Tuning a nanobody against a glutathione S-transferase domain-containing protein

The starting design is a 125-residue nanobody that rests all three of its binding loops, CDR1, CDR2 and CDR3, on a glutathione S-transferase domain-containing protein from Actinomycetes.

Target sequence: MILHFCPRADWEAALETGTYRAPSLDTQGFIHCSTPAQVAIPANVLVRGRTDILLLILDEEKLPEPIVWEDGDPPDPGGMQFPHLYAPIPVAAVTATREWLPEPDGSFREPTDLPA

Starting nanobody: QLQLQESGPGLVKPSETLSLTCTVSGGSISKRNYIWGWIRQPPGKGLEWIGHINVRGITAYNPSLENRVTISVDTSKNQFSLKLSSVTAADTAVYYCARVPSWYIGNPEKWLPYRGQGTLVTVSS

Here is the predicted structure of the unmutated complex.
Amino acid sequence: MILHFCPRADWEAALETGTYRAPSLDTQGFIHCSTPAQVAIPANVLVRGRTDILLLILDEEKLPEPIVWEDGDPPDPGGMQFPHLYAPIPVAAVTATREWLPEPDGSFREPTDLPA
Amino acid sequence: QLQLQESGPGLVKPSETLSLTCTVSGGSISKRNYIWGWIRQPPGKGLEWIGHINVRGITAYNPSLENRVTISVDTSKNQFSLKLSSVTAADTAVYYCARVPSWYIGNPEKWLPYRGQGTLVTVSS
């Protein structure tokens, strides 16, 4: 299962155009993605404490490019790799969304309400 | 281990263009996940990010400077560069090039472990 987290407002804008373009696609050339087991790691670096975060659940079969598994930056000391997408996400490739709230201390925990 | 080294004139006249080059050694500038950036520190002040670029030419600039800044990459020389036009005394600073860690692209303090040694550029008549 491949996830991407974004602000709710960005997803709502993508519904209007049919395509989600993370800011990182323009600035870094790819969209940061995660598995459910990984997703709290970048969230605690990038969006800690935010209450407007959605999880987008992706259908890899509907993505315009294959997922590329690469090191994070900084690299994980244990060699963990992350899924990167070198293309925008069509809205049709998002099978579900979930609100994802931090704990009271602002930290995110692994999401537990994902589809089977 | 990547090594980054800034080069260029240390003295620039007001209204002219500041031009710096960063030479990357110990690895390739063309690694597709890598982002290359410029930051500066005016005397007695905090760090200010200038902008960044990847090898595909995708740039982002500090909005306060974007009308005067050009960052470019030359993969054949393993270099990237900064041009800042129409300089004033306020542009006097130590300039650093850096590899930008993607998870901290919005936090220039976190670029410091990946920076060059820095070069002082003075804007003066």
């Amino acid at each position: 299962m491949i996830l991407h987290f974004c602000p709710r407002a960005d997803w709502e804008a993508a519904l209007e155009t049919g395509t989600y373009r993370a800011p990182s696609l323009d600035t870094q050339g790819f969209i940061h993605c995660s598995t459910p087991a990984q997703v709290a790691i970048p969230a605690n670096v990038l969006v800690r404490g935010r209450t407007d975060i959605l999880l987008l659940i992706l259908d890899e079969e509907k993505l315009p490019e294959p997922i590329v598994w690469e090191d994070g930056d900084p690299p994980d000391p244990g060699g963990m790799q992350f899924p990167h997408l070198y293309a925008p996400i069509p809205v049709a490739a998002v099978t579900a969304t979930r609100e994802w709230l931090p704990e009271p201390d602002g930290s995110f925990r692994e999401p537990t309400d994902l589809p089977a | 281990q990547l090594q980054l080294q800034e080069s260029g004139p240390g003295l620039v006249k007001p209204s002219e263009t500041l031009s710096l080059t960063c030479t990357v050694s110990g690895g390739s500038i063309s690694k597709r996940n890598y982002i290359w950036g410029w930051i500066r520190q005016p005397p007695g002040k905090g760090l200010e990010w200038i902008g960044h670029i990847n090898v595909r030419g995708i740039t982002a600039y500090n909005p306060s400077l974007e009308n005067r800044v050009t960052i470019s990459v030359d993969t054949s020389k393993n270099q990237f560069s900064l041009k800042l036009s129409s300089v004033t005394a306020a542009d006097t600073a130590v300039y650093y090039c850096a590899r930008v860690p993607s998870w901290y692209i919005g936090n220039p303090e976190k670029w410091l472990p990946y920076r060059g040694q820095g070069t002082l550029v003075t804007v003066s008549s």

Residues are numbered sequentially along each chain, not by an antibody scheme. In CDR1, Arg32 forms a salt bridge with target Glu70, while CDR2 lies along target Asp26, Thr27 and Gln28. In CDR3, Arg99 pairs with target Asp73, and Trp103 sits against a hydrophobic patch formed by target Ile41, Pro42, Val45 and Phe82.

All structures and outcomes here are computed predictions, plausible but untested by experiment. Each mutant is built on and compared with the best design so far, called the reference.

Q: Is the predicted effect of N33K+I35H+W103S on affinity positive, negative, or null?

A: Strongly negative, and the mutant has no reliable bound pose. In the reference, binder Asn33 grazes the surface around target Glu70, binder Ile35 leans on target Gln28, and binder Trp103 covers the hydrophobic patch. Trading that large ring for a small polar serine is a plausible cause, but the three mutations cannot be separated.

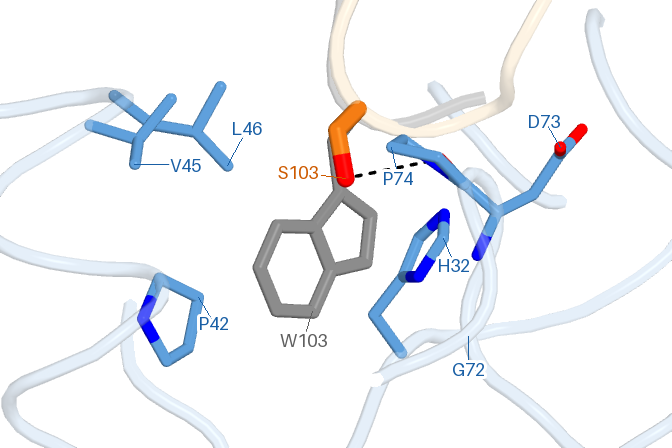
W103S beside target Pro42, Val45, Leu46 and Asp73, with the old side chain in gray, the new one in orange and target residues in blue. Each close-up shows one of several predicted models, with close polar atoms joined by dashes; the discussion ignores those that don't recur across predictions.

Q: Is the V100A mutant predicted to outperform the reference at binding?

A: No, it underperforms badly, with no convincing placement on the target. Binder Val100 only brushes target Asp73, so direct contacts do not explain the loss. The branched valine may help hold CDR3 in shape.

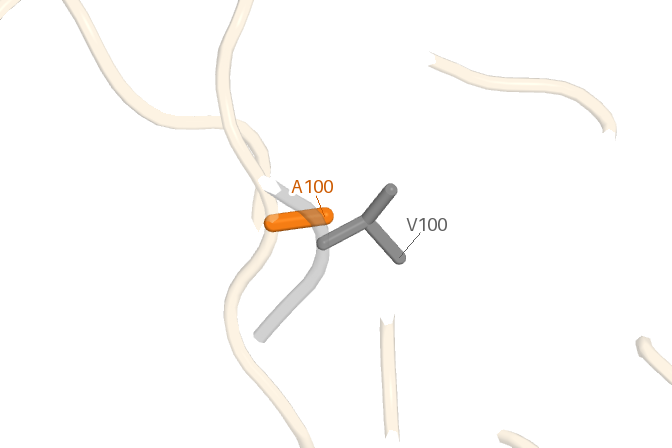
V100A in the binder, with no target residue near enough to draw.

Q: How is R32E+N33R+S102H modelled: affinity-enhancing, affinity-reducing, or affinity-neutral?

A: Affinity-enhancing in the model, and this mutant becomes the reference. Binder His102 keeps serine's backbone hydrogen bonds to target Asp73 and adds packing against target Gln28, Phe30 and Asp73. In CDR1, the salt bridge to target Glu70 disappears, and the new Glu32 and Arg33 merely skim target Gln28. Elsewhere, binder Asn54 gains a hydrogen bond to the backbone of target Asp26, and binder Ile105 leaves target Gln28. The histidine ring may help, though this mutant alone cannot assign credit.

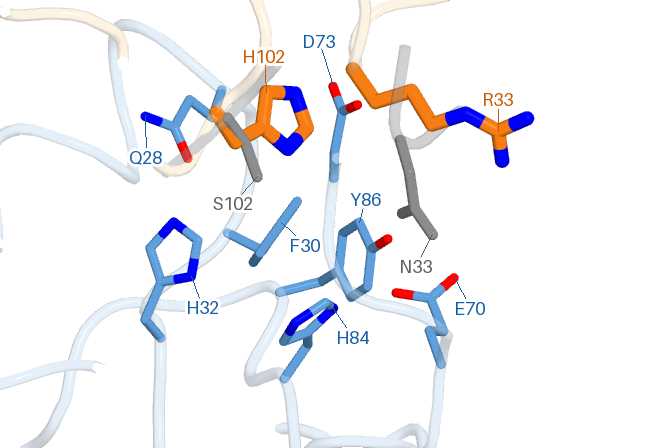
S102H and N33R among target Gln28, Phe30, His32, Glu70 and Asp73.

Q: Is the expected effect of R33N on affinity positive, negative, or null?

A: Negative, by a wide margin. The contacts hardly account for it: binder Arg33 has little direct contact, whereas Asn33 lies against target Phe30 and Glu70 and hydrogen-bonds to the backbone of target Asp71. Binder Trp103 does lose its packing with target Asp73. One reading is that arginine's positive charge suits this acidic stretch even without a salt bridge.

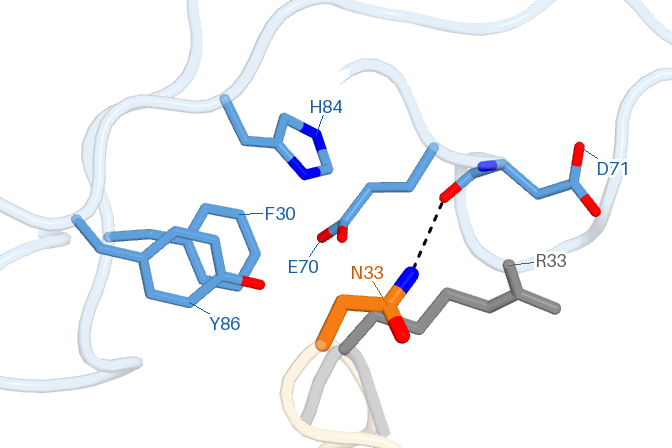
R33N near target Phe30, Glu70 and Asp71, with the old binder laid onto the new pose.

Q: Does the E32P mutant outperform the reference in predicted binding?

A: Yes, it outperforms, and the proline is carried forward. Where binder Glu32 scarcely meets the target, Pro32 rests on target Tyr86. Binder Arg33 now settles against target Glu70 and Asp71, and binder Tyr34 against target Asp73, although binder Asn54 gives up hydrogen bonds to the target backbone. Proline may steady CDR1, and removing a negative charge near an acidic surface may also help.

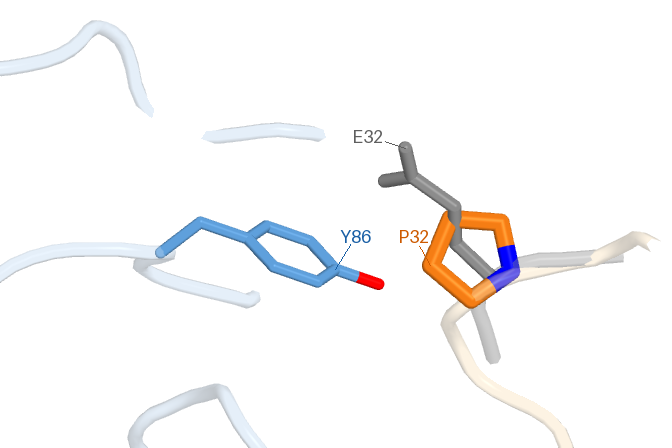
E32P beside target Tyr86, with the old binder laid onto the new pose.

Q: Is H102S predicted to be affinity-enhancing, affinity-reducing, or affinity-neutral?

A: Sharply affinity-reducing, as modelled. In this reference, binder His102 nestles against target Phe30, His32, Gly72 and Asp73, and its side chain hydrogen-bonds to that aspartate's backbone. Serine still bonds to target Asp73 through its own backbone but loses the packing. This single reversal suggests that the ring itself matters.

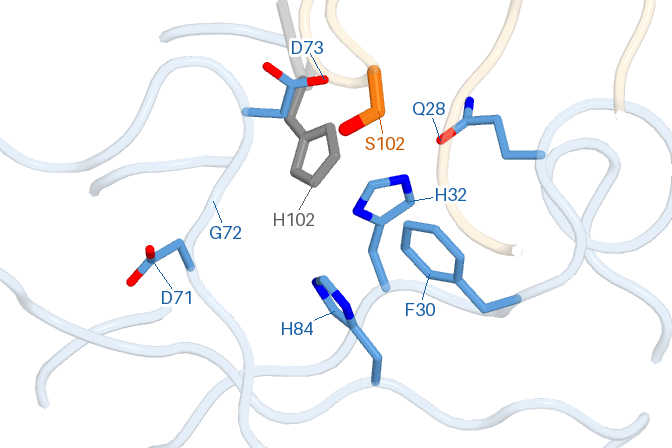
H102S with target Phe30, His32, Gly72 and Asp73.

Q: Is the computed effect of A60T+W103S+Y104L on affinity positive, negative, or null?

A: Very negative, and no trustworthy complex emerges. In the reference, binder Ala60 touches target Thr27, binder Tyr104 touches target Val45, and binder Trp103 spans target His32, Ile41, Pro42, Leu46 and Phe82. Serine is unlikely to cover so broad and greasy a surface, but the other mutations may share the blame.

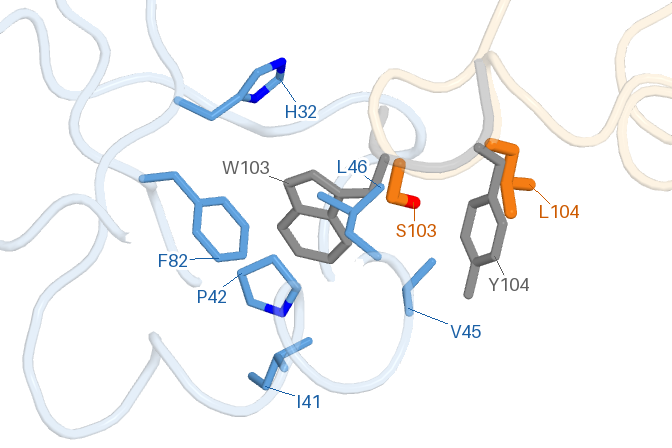
W103S and Y104L near target Ile41, Pro42, Val45 and Phe82, with the mutant laid onto the earlier design's pose.

Q: Is the I58T+R99W+Y114N mutant expected to outperform the reference at binding?

A: No, it falls far short, and its position on the target is uncertain. The mutations remove binder Arg99's salt bridge to target Asp73. They also put smaller polar residues where binder Ile58 meets target Thr27 and Gly29 and where binder Tyr114 meets target Pro74. Lost charge pairing, lost packing or both could be responsible.

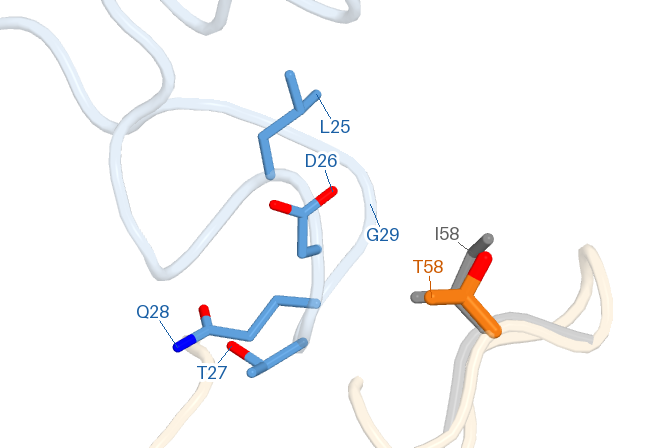
I58T near target Thr27, Gln28 and Gly29, with the mutant laid onto the earlier design's pose.

Q: Which prediction fits T59E+W103M+Y104L: affinity-enhancing, affinity-reducing, or affinity-neutral?

A: The prediction is strongly affinity-reducing, with no dependable pose. Methionine is hydrophobic but lacks the flat face that binder Trp103 offers the patch. Binder Thr59 lies at the fringe of target Asp26, which might repel a glutamate, and binder Tyr104 loses the ring beside target Val45. Any of these could contribute.

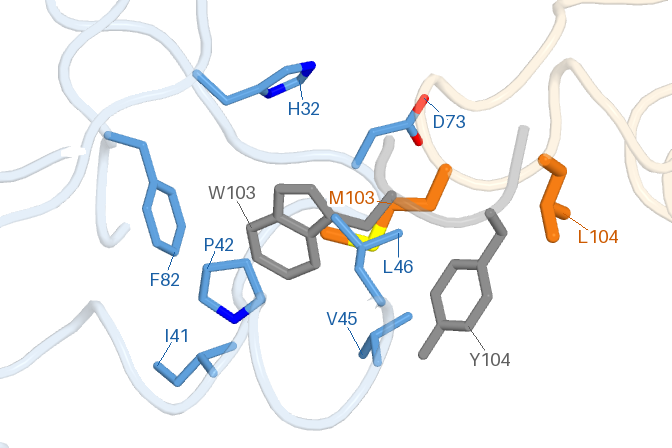
W103M and Y104L with target Ile41, Pro42, Val45, Leu46 and Phe82.

Q: Is the modelled effect of P101V on affinity positive, negative, or null?

A: Heavily negative, and the binder cannot be placed with confidence. Binder Pro101 makes only glancing contact with target Asp73 and Pro74, too little to explain this. Its rigid backbone may position the neighbouring His102 and Trp103.

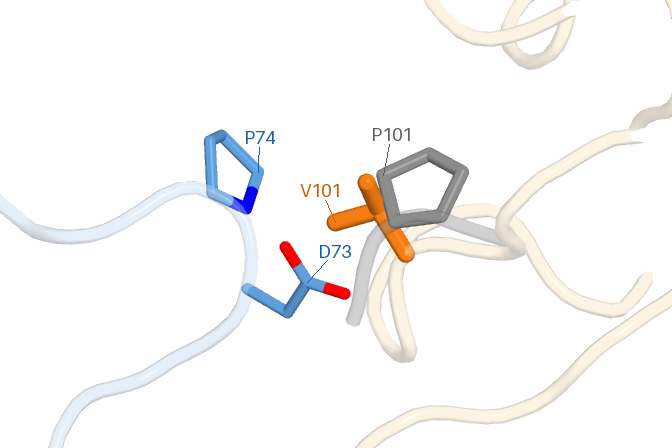
P101V beside target Asp73 and Pro74, with the mutant laid onto the earlier design's pose.

Q: Does the R33S+I58V+Y114D mutant outperform the reference in computed binding?

A: No, it does much worse. Binder Ser33 still touches target Phe30 but loses arginine's hold on target Glu70 and Asp71. Binder Asp114 gives up tyrosine's packing with target Pro74 and brings a negative charge close to target Asp73, while binder Val58 keeps isoleucine's contacts. Both charge changes look unsuited to an acidic site, though neither is tested alone.

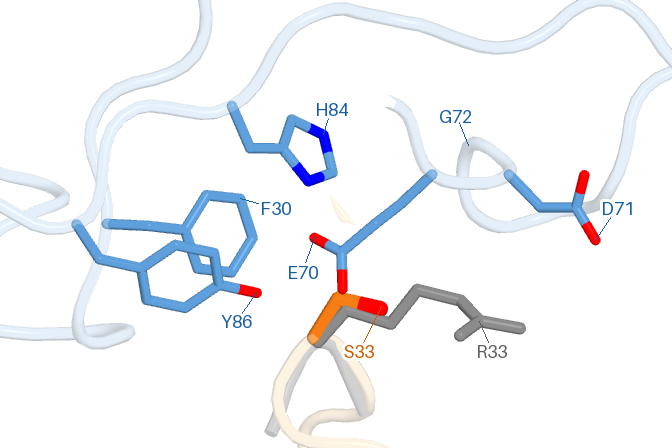
R33S with target Phe30, Glu70 and Asp71.

Q: Is I105T expected to be affinity-enhancing, affinity-reducing, or affinity-neutral?

A: Affinity-enhancing by prediction, so the mutation joins the reference. Binder Ile105 and Thr105 both lie against target Gln28, leaving the gain unexplained by contacts. A smaller, more polar side chain may be a better neighbour for glutamine's amide.

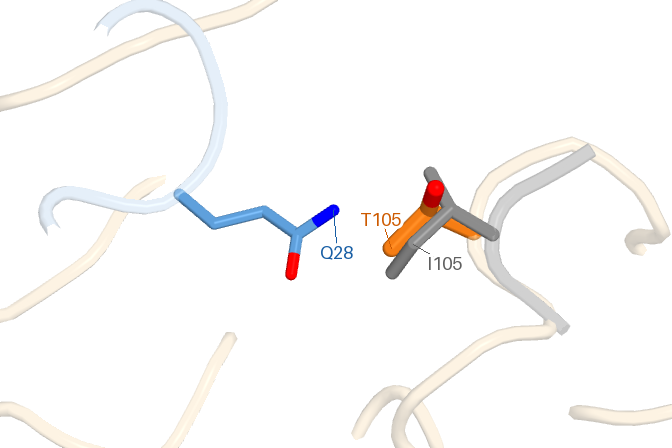
I105T beside target Gln28.

Q: With binder Pro32 and Thr105 in place, is the predicted effect of R33N on affinity positive, negative, or null?

A: Negative. Binder Asn33 retains the contact with target Glu70 and the hydrogen bond to target Asp71's backbone, while its other packing shifts from that aspartate to target Phe30. With such similar contacts, the missing positive charge is again a reasonable explanation.

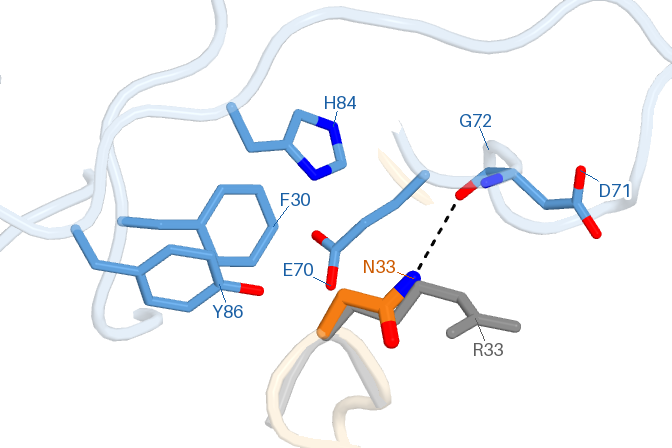
R33N among target Phe30, Glu70, Asp71 and Tyr86.

Q: Is the H102S mutant predicted to outperform the current reference at binding?

A: No, it underperforms by a large margin. The backbone of binder Ser102 hydrogen-bonds to target Gln28 and Asp73, but the ring's packing is gone. Binder Tyr34 and Arg99 also stop packing against target Asp73, and binder Trp103 against target His32, suggesting that the binder's histidine helps seat its neighbours.

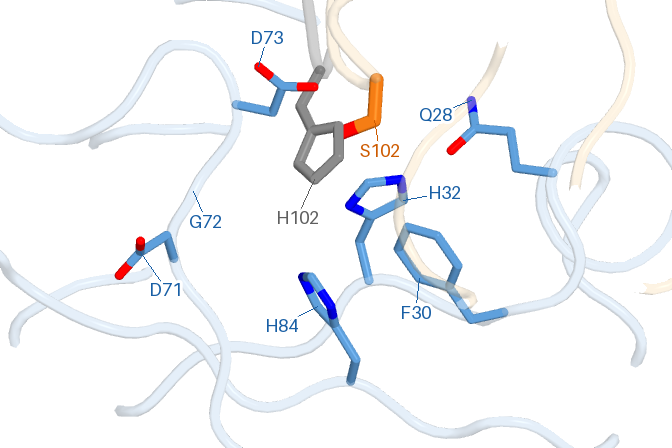
H102S among target Gln28, Phe30, His32 and Asp73.

Q: How is Y104L modelled: affinity-enhancing, affinity-reducing, or affinity-neutral?

A: Affinity-reducing in the model, so tyrosine stays. Binder Tyr104 and Leu104 both rest on target Val45, and the contacts offer no clear reason. The aromatic ring may fit the edge of the patch better or support the loop.

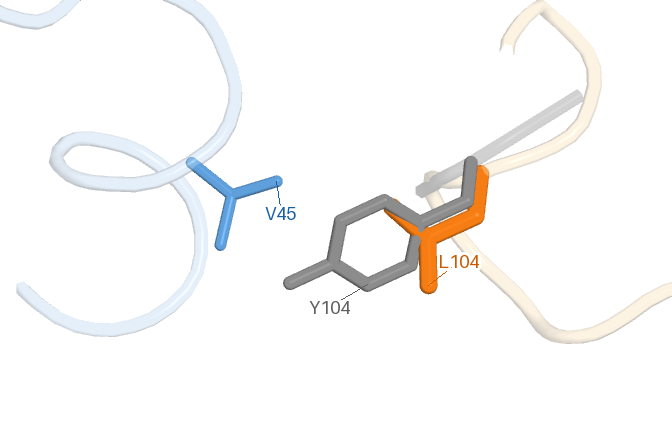
Y104L beside target Val45.

The best design carries R32P+N33R+S102H+I105T relative to the start. It is predicted to bind far better, and its interface is modelled with confidence.

Final nanobody: QLQLQESGPGLVKPSETLSLTCTVSGGSISKPRYIWGWIRQPPGKGLEWIGHINVRGITAYNPSLENRVTISVDTSKNQFSLKLSSVTAADTAVYYCARVPHWYTGNPEKWLPYRGQGTLVTVSS

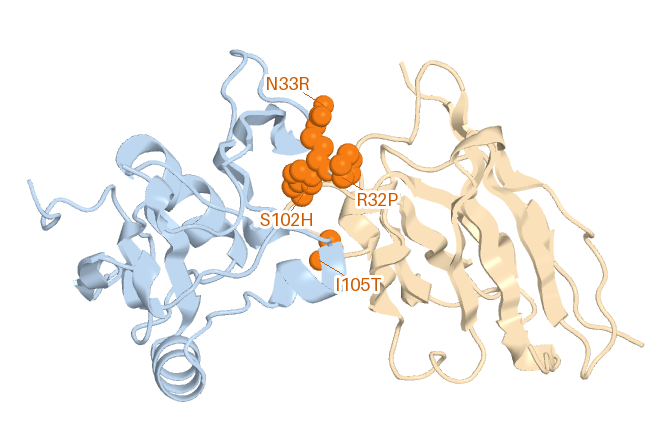
The whole final complex, with the target in pale blue, the binder in pale orange and side chains that differ from the start as orange spheres.

The predictions favor a binder whose CDR3 carries the interface with ring-shaped side chains. Binder His102 fits against target Phe30, His32, Gly72 and Asp73, binder Trp103 covers the hydrophobic patch, and binder Tyr104 flanks it at target Val45. Single mutations support the histidine and tyrosine, while the case for tryptophan rests on its contacts and on combined mutations.

Along the target's acidic stretch from Glu70 to Asp73, they favor positive charge: arginine over asparagine at binder position 33, and probably the salt bridge from binder Arg99. They also prefer proline to glutamate at binder position 32, next to target Tyr86, and threonine to isoleucine at binder position 105, next to target Gln28.

They argue against shrinking the CDR3 rings and, more tentatively, against placing acidic side chains near the acidic stretch. They also favor keeping binder Val100 and Pro101, which hardly meet the target but may shape the loop that does.